# Swapping side chains on a minibinder for a Butyrivibrio transcriptional regulator

The target is a transcriptional regulator containing an XRE-family HTH domain, from an unclassified Butyrivibrio.

Target sequence: MNITEEIGNRVRFYRKEKNLSQEELALQSDLHPSYIGQLERGVKTPSVNTIYKITKTLDISMSDFMKNIETIDTAEDSYAMKSYLLIEQETAHDQRAIFEIVEKILSMRPKKPNQ

Starting binder: MSAEERKRVIAEINKDLITAIRWLEALLKDPDADPEDVREAIEDLPEMRRSNRRRIRELRREAAAQ

Backbone model:
């Protein structure tokens, strides 16, 4: 089952938990009812904003909605992702300063073979 | 809202951003993903990031005002 189909199955599951019709979910999420049907059948891959709208209507966080999807949900955040979250909270000026430090550190390392 | 509840909400907001980034990574690796859907997802991320930063700022402001 691909990720689009798995997302669609989860939309259907949580919608039914909330006792909402496809039409009710669409209207409450500011989406067209036919779009919800397409999502649930795995015909349309939702954007980030669309998933966010749907999960807000379903009263579930985006992270909980995606839980146990192997390609998305990981038990441990990588240091790359942890670093992103730390940097993301800084000003653009400080982000540039941090980037320059990282770039300098990486340039001091031996060049890796082509992979 | 309690201090502990505020911390939990901020953690959830940050975790949602990580989830969105991982969703985009999965779409980029999926050969069956519709290119239009991938492009839309990429274009949505900056606005989600900005919205999340505003929400966290407001929550921190409310803590300082108490």
């Amino acid at each position: 089952m691909n990720i689009t189909e798995e997302i669609g199955n989860r939309v259907r599951f949580y919608r039914k938990e909330k006792n909402l019709s496809q039409e009710e979910l669409a209207l409450q999420s500011d989406l067209h009812p036919s779009y919800i049907g397409q999502l649930e059948r795995g015909v349309k891959t939702p954007s980030v904003n669309t998933i966010y709208k749907i999960t807000k209507t379903l009263d579930i966080s985006m992270s909980d909605f995606m839980k146990n999807i192997e390609t998305i949900d990981t038990a441990e955040d990588s240091y790359a992702m942890k670093s992103y979250l730390l940097i993301e909270q800084e000003t653009a000026h400080d982000q540039r300063a941090i980037f320059e430090i990282v770039e300098k550190i990486l340039s001091m390392r031996p060049k890796k073979p082509n992979q | 809202m309690s201090a502990e509840e505020r911390k939990r909400v901020i953690a959830e907001i940050n975790k949602d951003l990580i989830t969105a980034i991982r969703w985009l990574e999965a779409l980029l690796k999926d050969p069956d993903a519709d290119p239009e859907d991938v492009r839309e997802a990429i274009e949505d991320l900056p606005e989600m990031r900005r919205s999340n930063r505003r929400r966290i700022r407001e929550l921190r402001r409310e803590a300082a005002a108490q």

All structures and binding effects here are computed, and only experiments could confirm them.

1. What does A26R do in the binder's first helix? Prediction: it is expected to give a weaker binder. Neither the starting design nor this candidate docks in a reliable position, so contacts cannot explain the result. The start remains the parent, the design to beat.

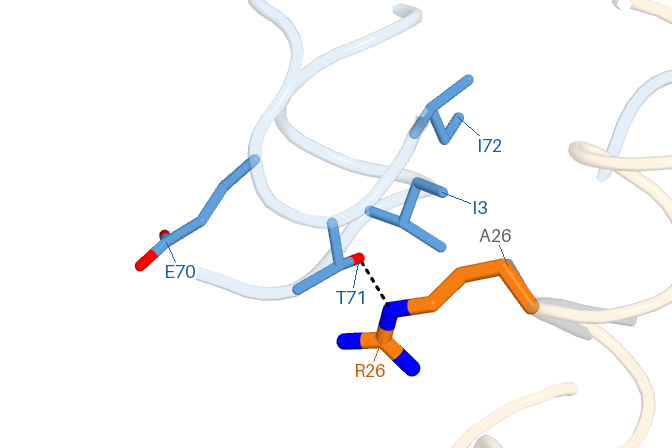
A26R near target I3, T71 and I72, with the old side chain gray, the new one orange and target residues blue. Only one of the repeated predictions is pictured each time, with dashes for its possible hydrogen bonds; a bond that most other predictions lack is treated as absent in the text.

2. How do R22N and R60F fare together? Prediction: the pair is disfavored by the calculation. Each helix gives up a positive charge, but with the binding mode still uncertain, neither swap can be tied to a contact. Both are dropped.

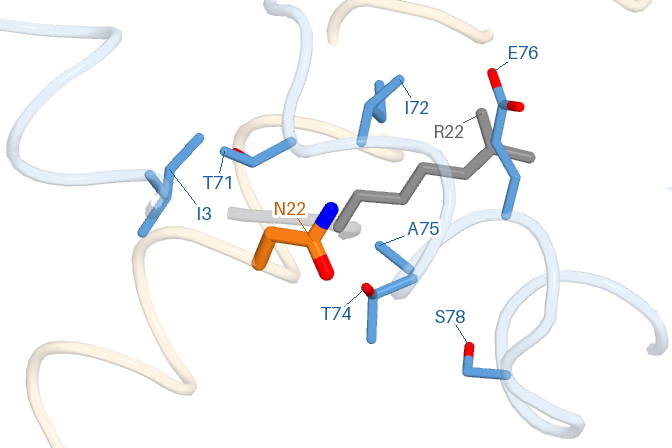
R22N with target I3, T71, I72 and E76.

3. What happens with D44A in the second helix? Prediction: it is expected to reduce affinity. Alanine removes a carboxylate that can accept hydrogen bonds, though neither model is settled enough to show a partner. D44 stays.

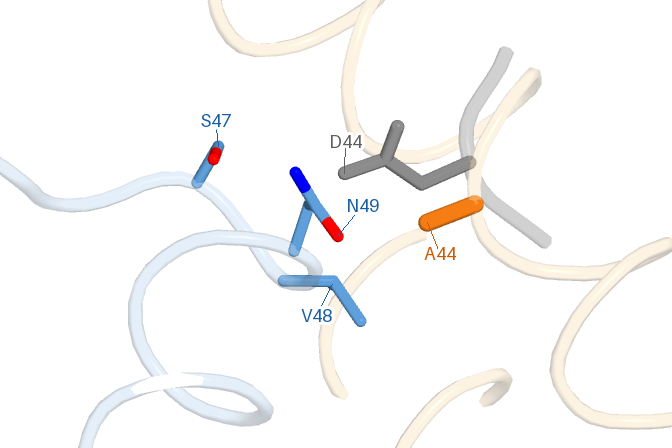
D44A with target S47, V48 and N49.

4. What is the effect of K15S? Prediction: affinity is expected to be about the same. Trading a long, charged side chain in the first helix for a small polar one leaves the docking unresolved. The parent keeps K15.

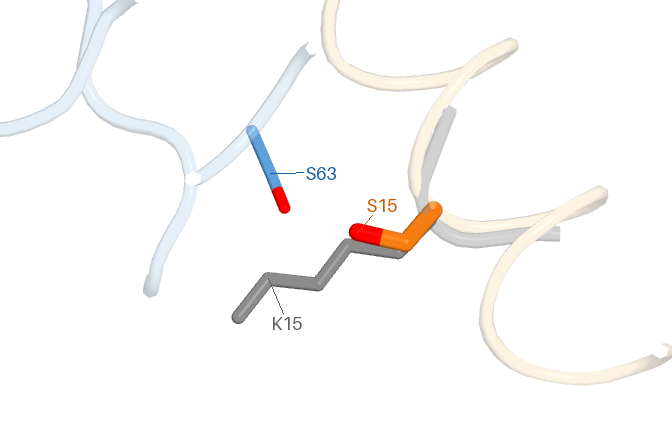
K15S with target S63.

5. What about D16N with E25T? Prediction: the combination is computed to be unfavorable. Both swaps neutralize acids in the first helix, but there is no dependable interface in which to separate their effects. Neither is kept.

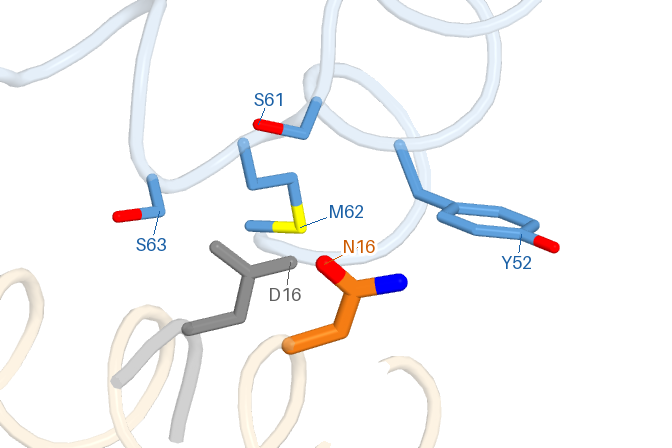
D16N with target S61, M62 and S63.

6. How does the binder respond to W23Y and K29R? Prediction: this candidate is expected to be a stronger binder, and it now has a well-defined position on the target. Y23 nestles among target I3, I7, I51, M66 and I72 and hydrogen bonds to the backbone of P46. Tyrosine plausibly suits this site because its ring fills a greasy pocket while its hydroxyl reaches a polar partner. R29 makes no lasting contact, so Y23 is the likelier cause, although the swaps were not tested apart. Both enter the new parent.

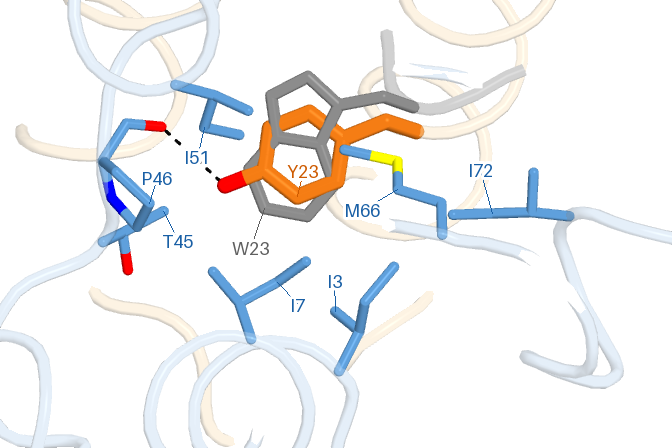
W23Y with target I3, I7, P46, I51, M66 and I72.

7. What follows from D16V and Y23I? Prediction: they are expected to give a much weaker binder, with no clear docking position. In the parent, D16 lies against target M62 and hydrogen bonds to the backbone of M62 and S63, which valine's side chain cannot do. Isoleucine at 23 is hydrophobic but lacks tyrosine's reach and hydroxyl. Either loss could be responsible, and the parent stands.

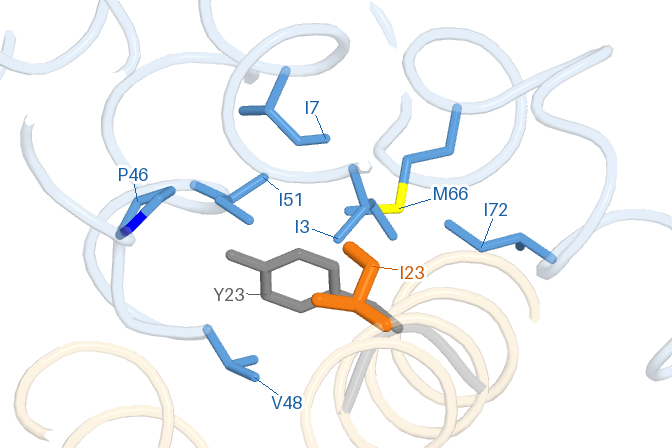
Y23I laid onto the parent's pose, with target I3, I7, P46, I51 and M66.

8. How do L24F and M48D change things? Prediction: they are strongly disfavored by the calculation, and the binding mode becomes uncertain. The parent's L24 touches target V48, while its M48, on the second helix, touches target M62. Phenylalanine may crowd the first contact, and aspartate would put a charge against a nonpolar side chain at the second. Both are discarded.

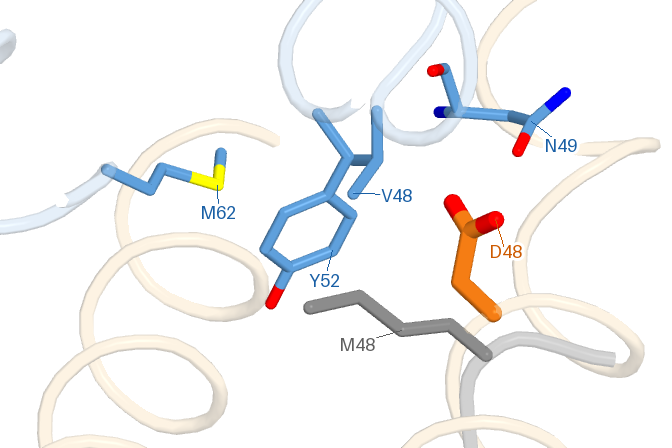
M48D with target V48, Y52 and M62.

9. What does L24D do alone? Prediction: it is predicted to destabilize the complex severely. The leucine contact with target V48 gives way to a model with no reliable placement. A short, charged side chain is probably a poor partner for valine, and aspartate also tends to weaken helices. L24 is retained.

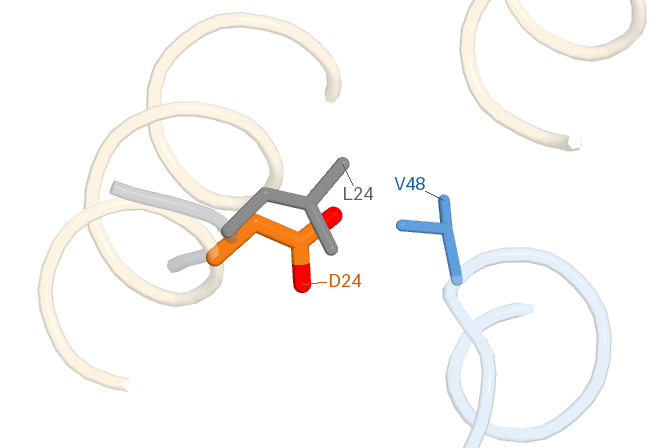
L24D laid onto the parent's pose, with target V48.

10. Where do T19N and A41L lead? Prediction: they are expected to reduce affinity sharply, leaving the docking unresolved. The parent's T19 rests against target M62, S63 and M66, and its A41 sits against target S47. Asparagine may be too polar for the methionines, or leucine too large for the space beside the serine. The parent is unchanged.

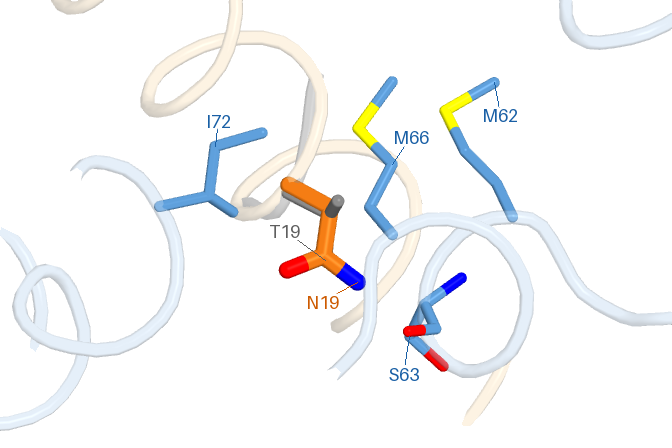
T19N laid onto the parent's pose, with target M62, S63 and M66.

11. What comes of L27P with R55E? Prediction: the pair is computed to be highly unfavorable, and no definite binding mode remains. In the parent, L27 contacts target T45 and R55 hydrogen bonds to target Y52. Proline may distort the first helix, while glutamate reverses the charge at 55 and removes a hydrogen bond donor. Neither swap goes forward.

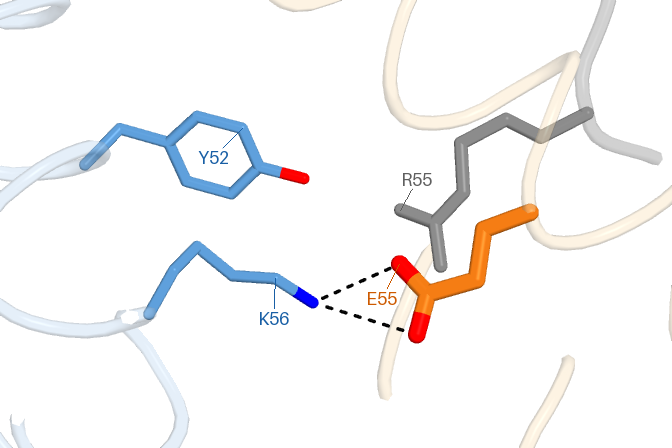
R55E with target Y52 and K56.

12. How do A11R and M48Y compare with the parent? Prediction: together they are predicted to stabilize the complex. Where methionine reached only target M62, the binder's Y48 meets target V48, Y52 and M62, suggesting that a broad ring covers this patch better. Position 11 has no persistent contact before or after, though a contribution from it cannot be excluded. Elsewhere, binder R60 gains a contact with target Q89, while binder I21 and R22 lose touch with target M81 and I72, and binder D37 loses its salt bridge to target K44. This candidate becomes the parent.

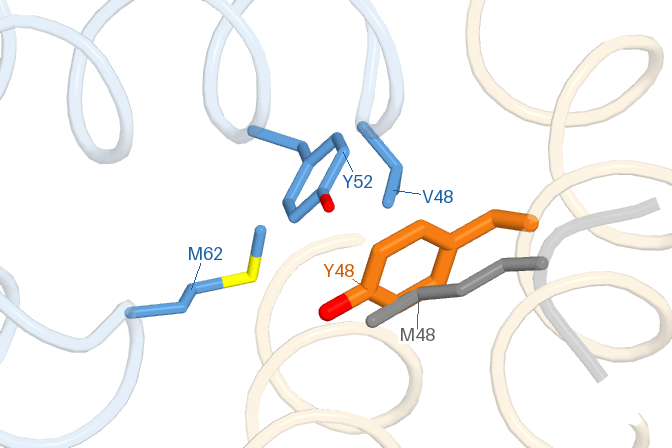
M48Y with target V48, Y52 and M62.

13. What do the neighboring swaps T19S and A20L do? Prediction: they are expected to reduce affinity. S19 keeps threonine's contact with target S63 but loses M62 and M66, probably for want of the methyl group. L20 keeps alanine's contact with target V48 and adds M62. Other contacts shift too, including the loss of binder K15's salt bridge to target E76 and binder D37's hydrogen bond to the target's T45 backbone. The added bulk does not appear to repay these losses, and both swaps are set aside.

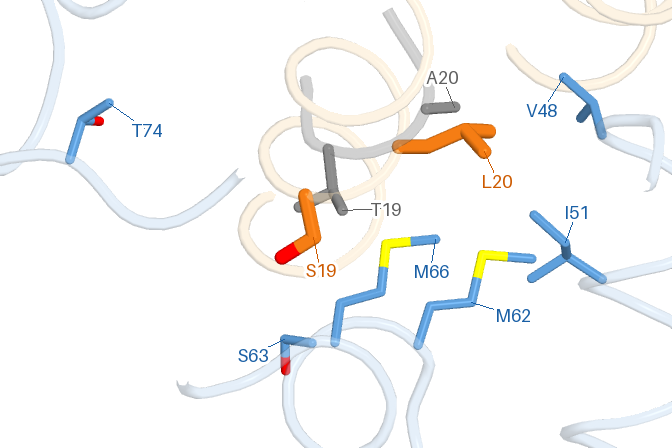
T19S and A20L with target V48, M62, S63 and M66.

14. What difference does E12Q make? Prediction: it is expected to enhance affinity. Q12 keeps glutamate's contact with target S61 and adds a hydrogen bond to S63. The amide is similar in size but can donate as well as accept hydrogen bonds, which may suit these serines. Binder D44 also gains a backbone hydrogen bond to target N49, while the salt bridge from binder K15 to target E76 disappears. Q12 joins the parent.

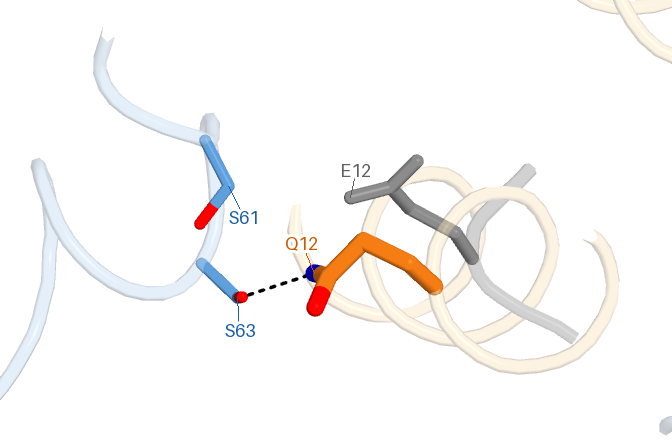
E12Q with target S61 and S63.

15. How does R53F fare in the second helix? Prediction: it is computed to be unfavorable. R53 forms a salt bridge with target E88 and hydrogen bonds to its backbone, whereas phenylalanine only leans against E88 and Q89. This polar spot seems to need charge pairing more than nonpolar bulk. Binder I18 also loses its contact with target Y84, and binder D44 its backbone hydrogen bond to target N49. R53 stays.

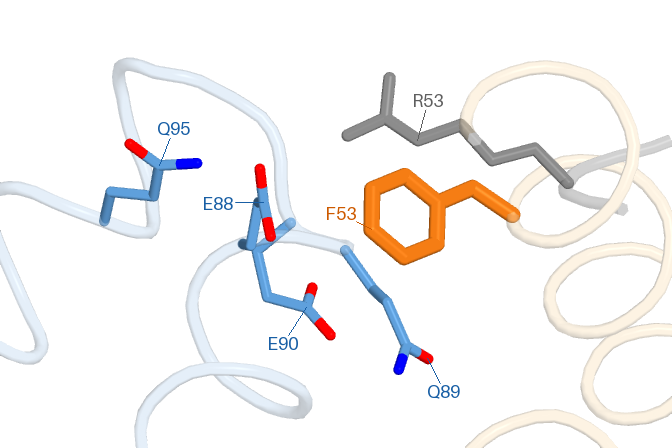
R53F with target E88, Q89 and E90.

16. What is the effect of E25R? Prediction: the calculation finds it roughly neutral. E25 has no regular partner, while R25 forms a salt bridge with target D77, as binder R22 now does too. Binder I21 gains a contact with target M81, but binder I18 loses both M81 and Y84. The gains and losses may simply cancel, and the parent keeps E25.

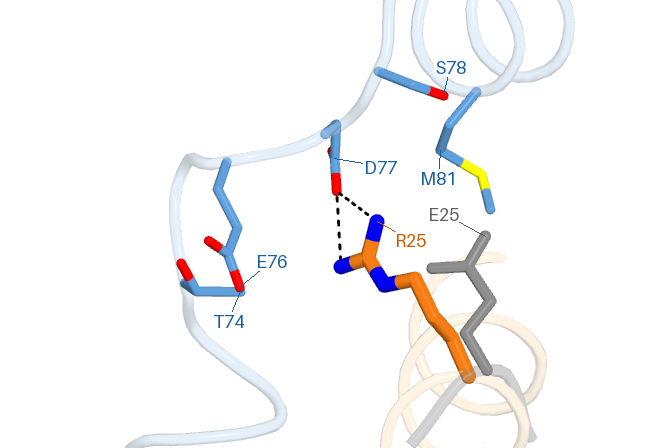
E25R with target D77 and M81.

The best design overall is candidate 14, which carries A11R, E12Q, W23Y, K29R and M48Y. It is predicted to bind far more strongly than the start, through a well-defined interface.

Final binder: MSAEERKRVIRQINKDLITAIRYLEALLRDPDADPEDVREAIEDLPEYRRSNRRRIRELRREAAAQ

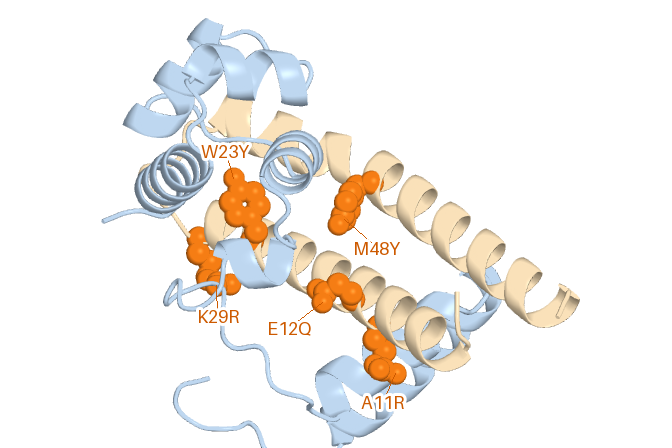
The final complex, with the target pale blue, the binder pale orange and side chains that differ from the start as orange spheres.

For this target, the predictions favor a hydrophobic center built around two binder tyrosines. Y23 fills the pocket lined by target I3, I7, I51, M66 and I72 and bonds to the P46 backbone, while Y48 covers target V48, Y52 and M62. Around them, the preferred binder residues are threonine at 19, leucine at 24 and 27, and alanine at 20, 26 and 41, although many of these were varied only in pairs. Binder L17 and I18 extend the nonpolar contact to target Y84 and M81.

At the edges, the calculations favor well-matched polar groups. The binder's Q12 amide and D16 carboxylate engage the target's S61 to S63 stretch, its D44 hydrogen bonds to target S47 and N49, and its R49 and R53 pair with target E88. The models argue against placing acids on the hydrophobic patch around target V48 and M62, adding bulk at the small contact positions, putting proline in the first helix, or trading the R53 salt bridge for a nonpolar ring.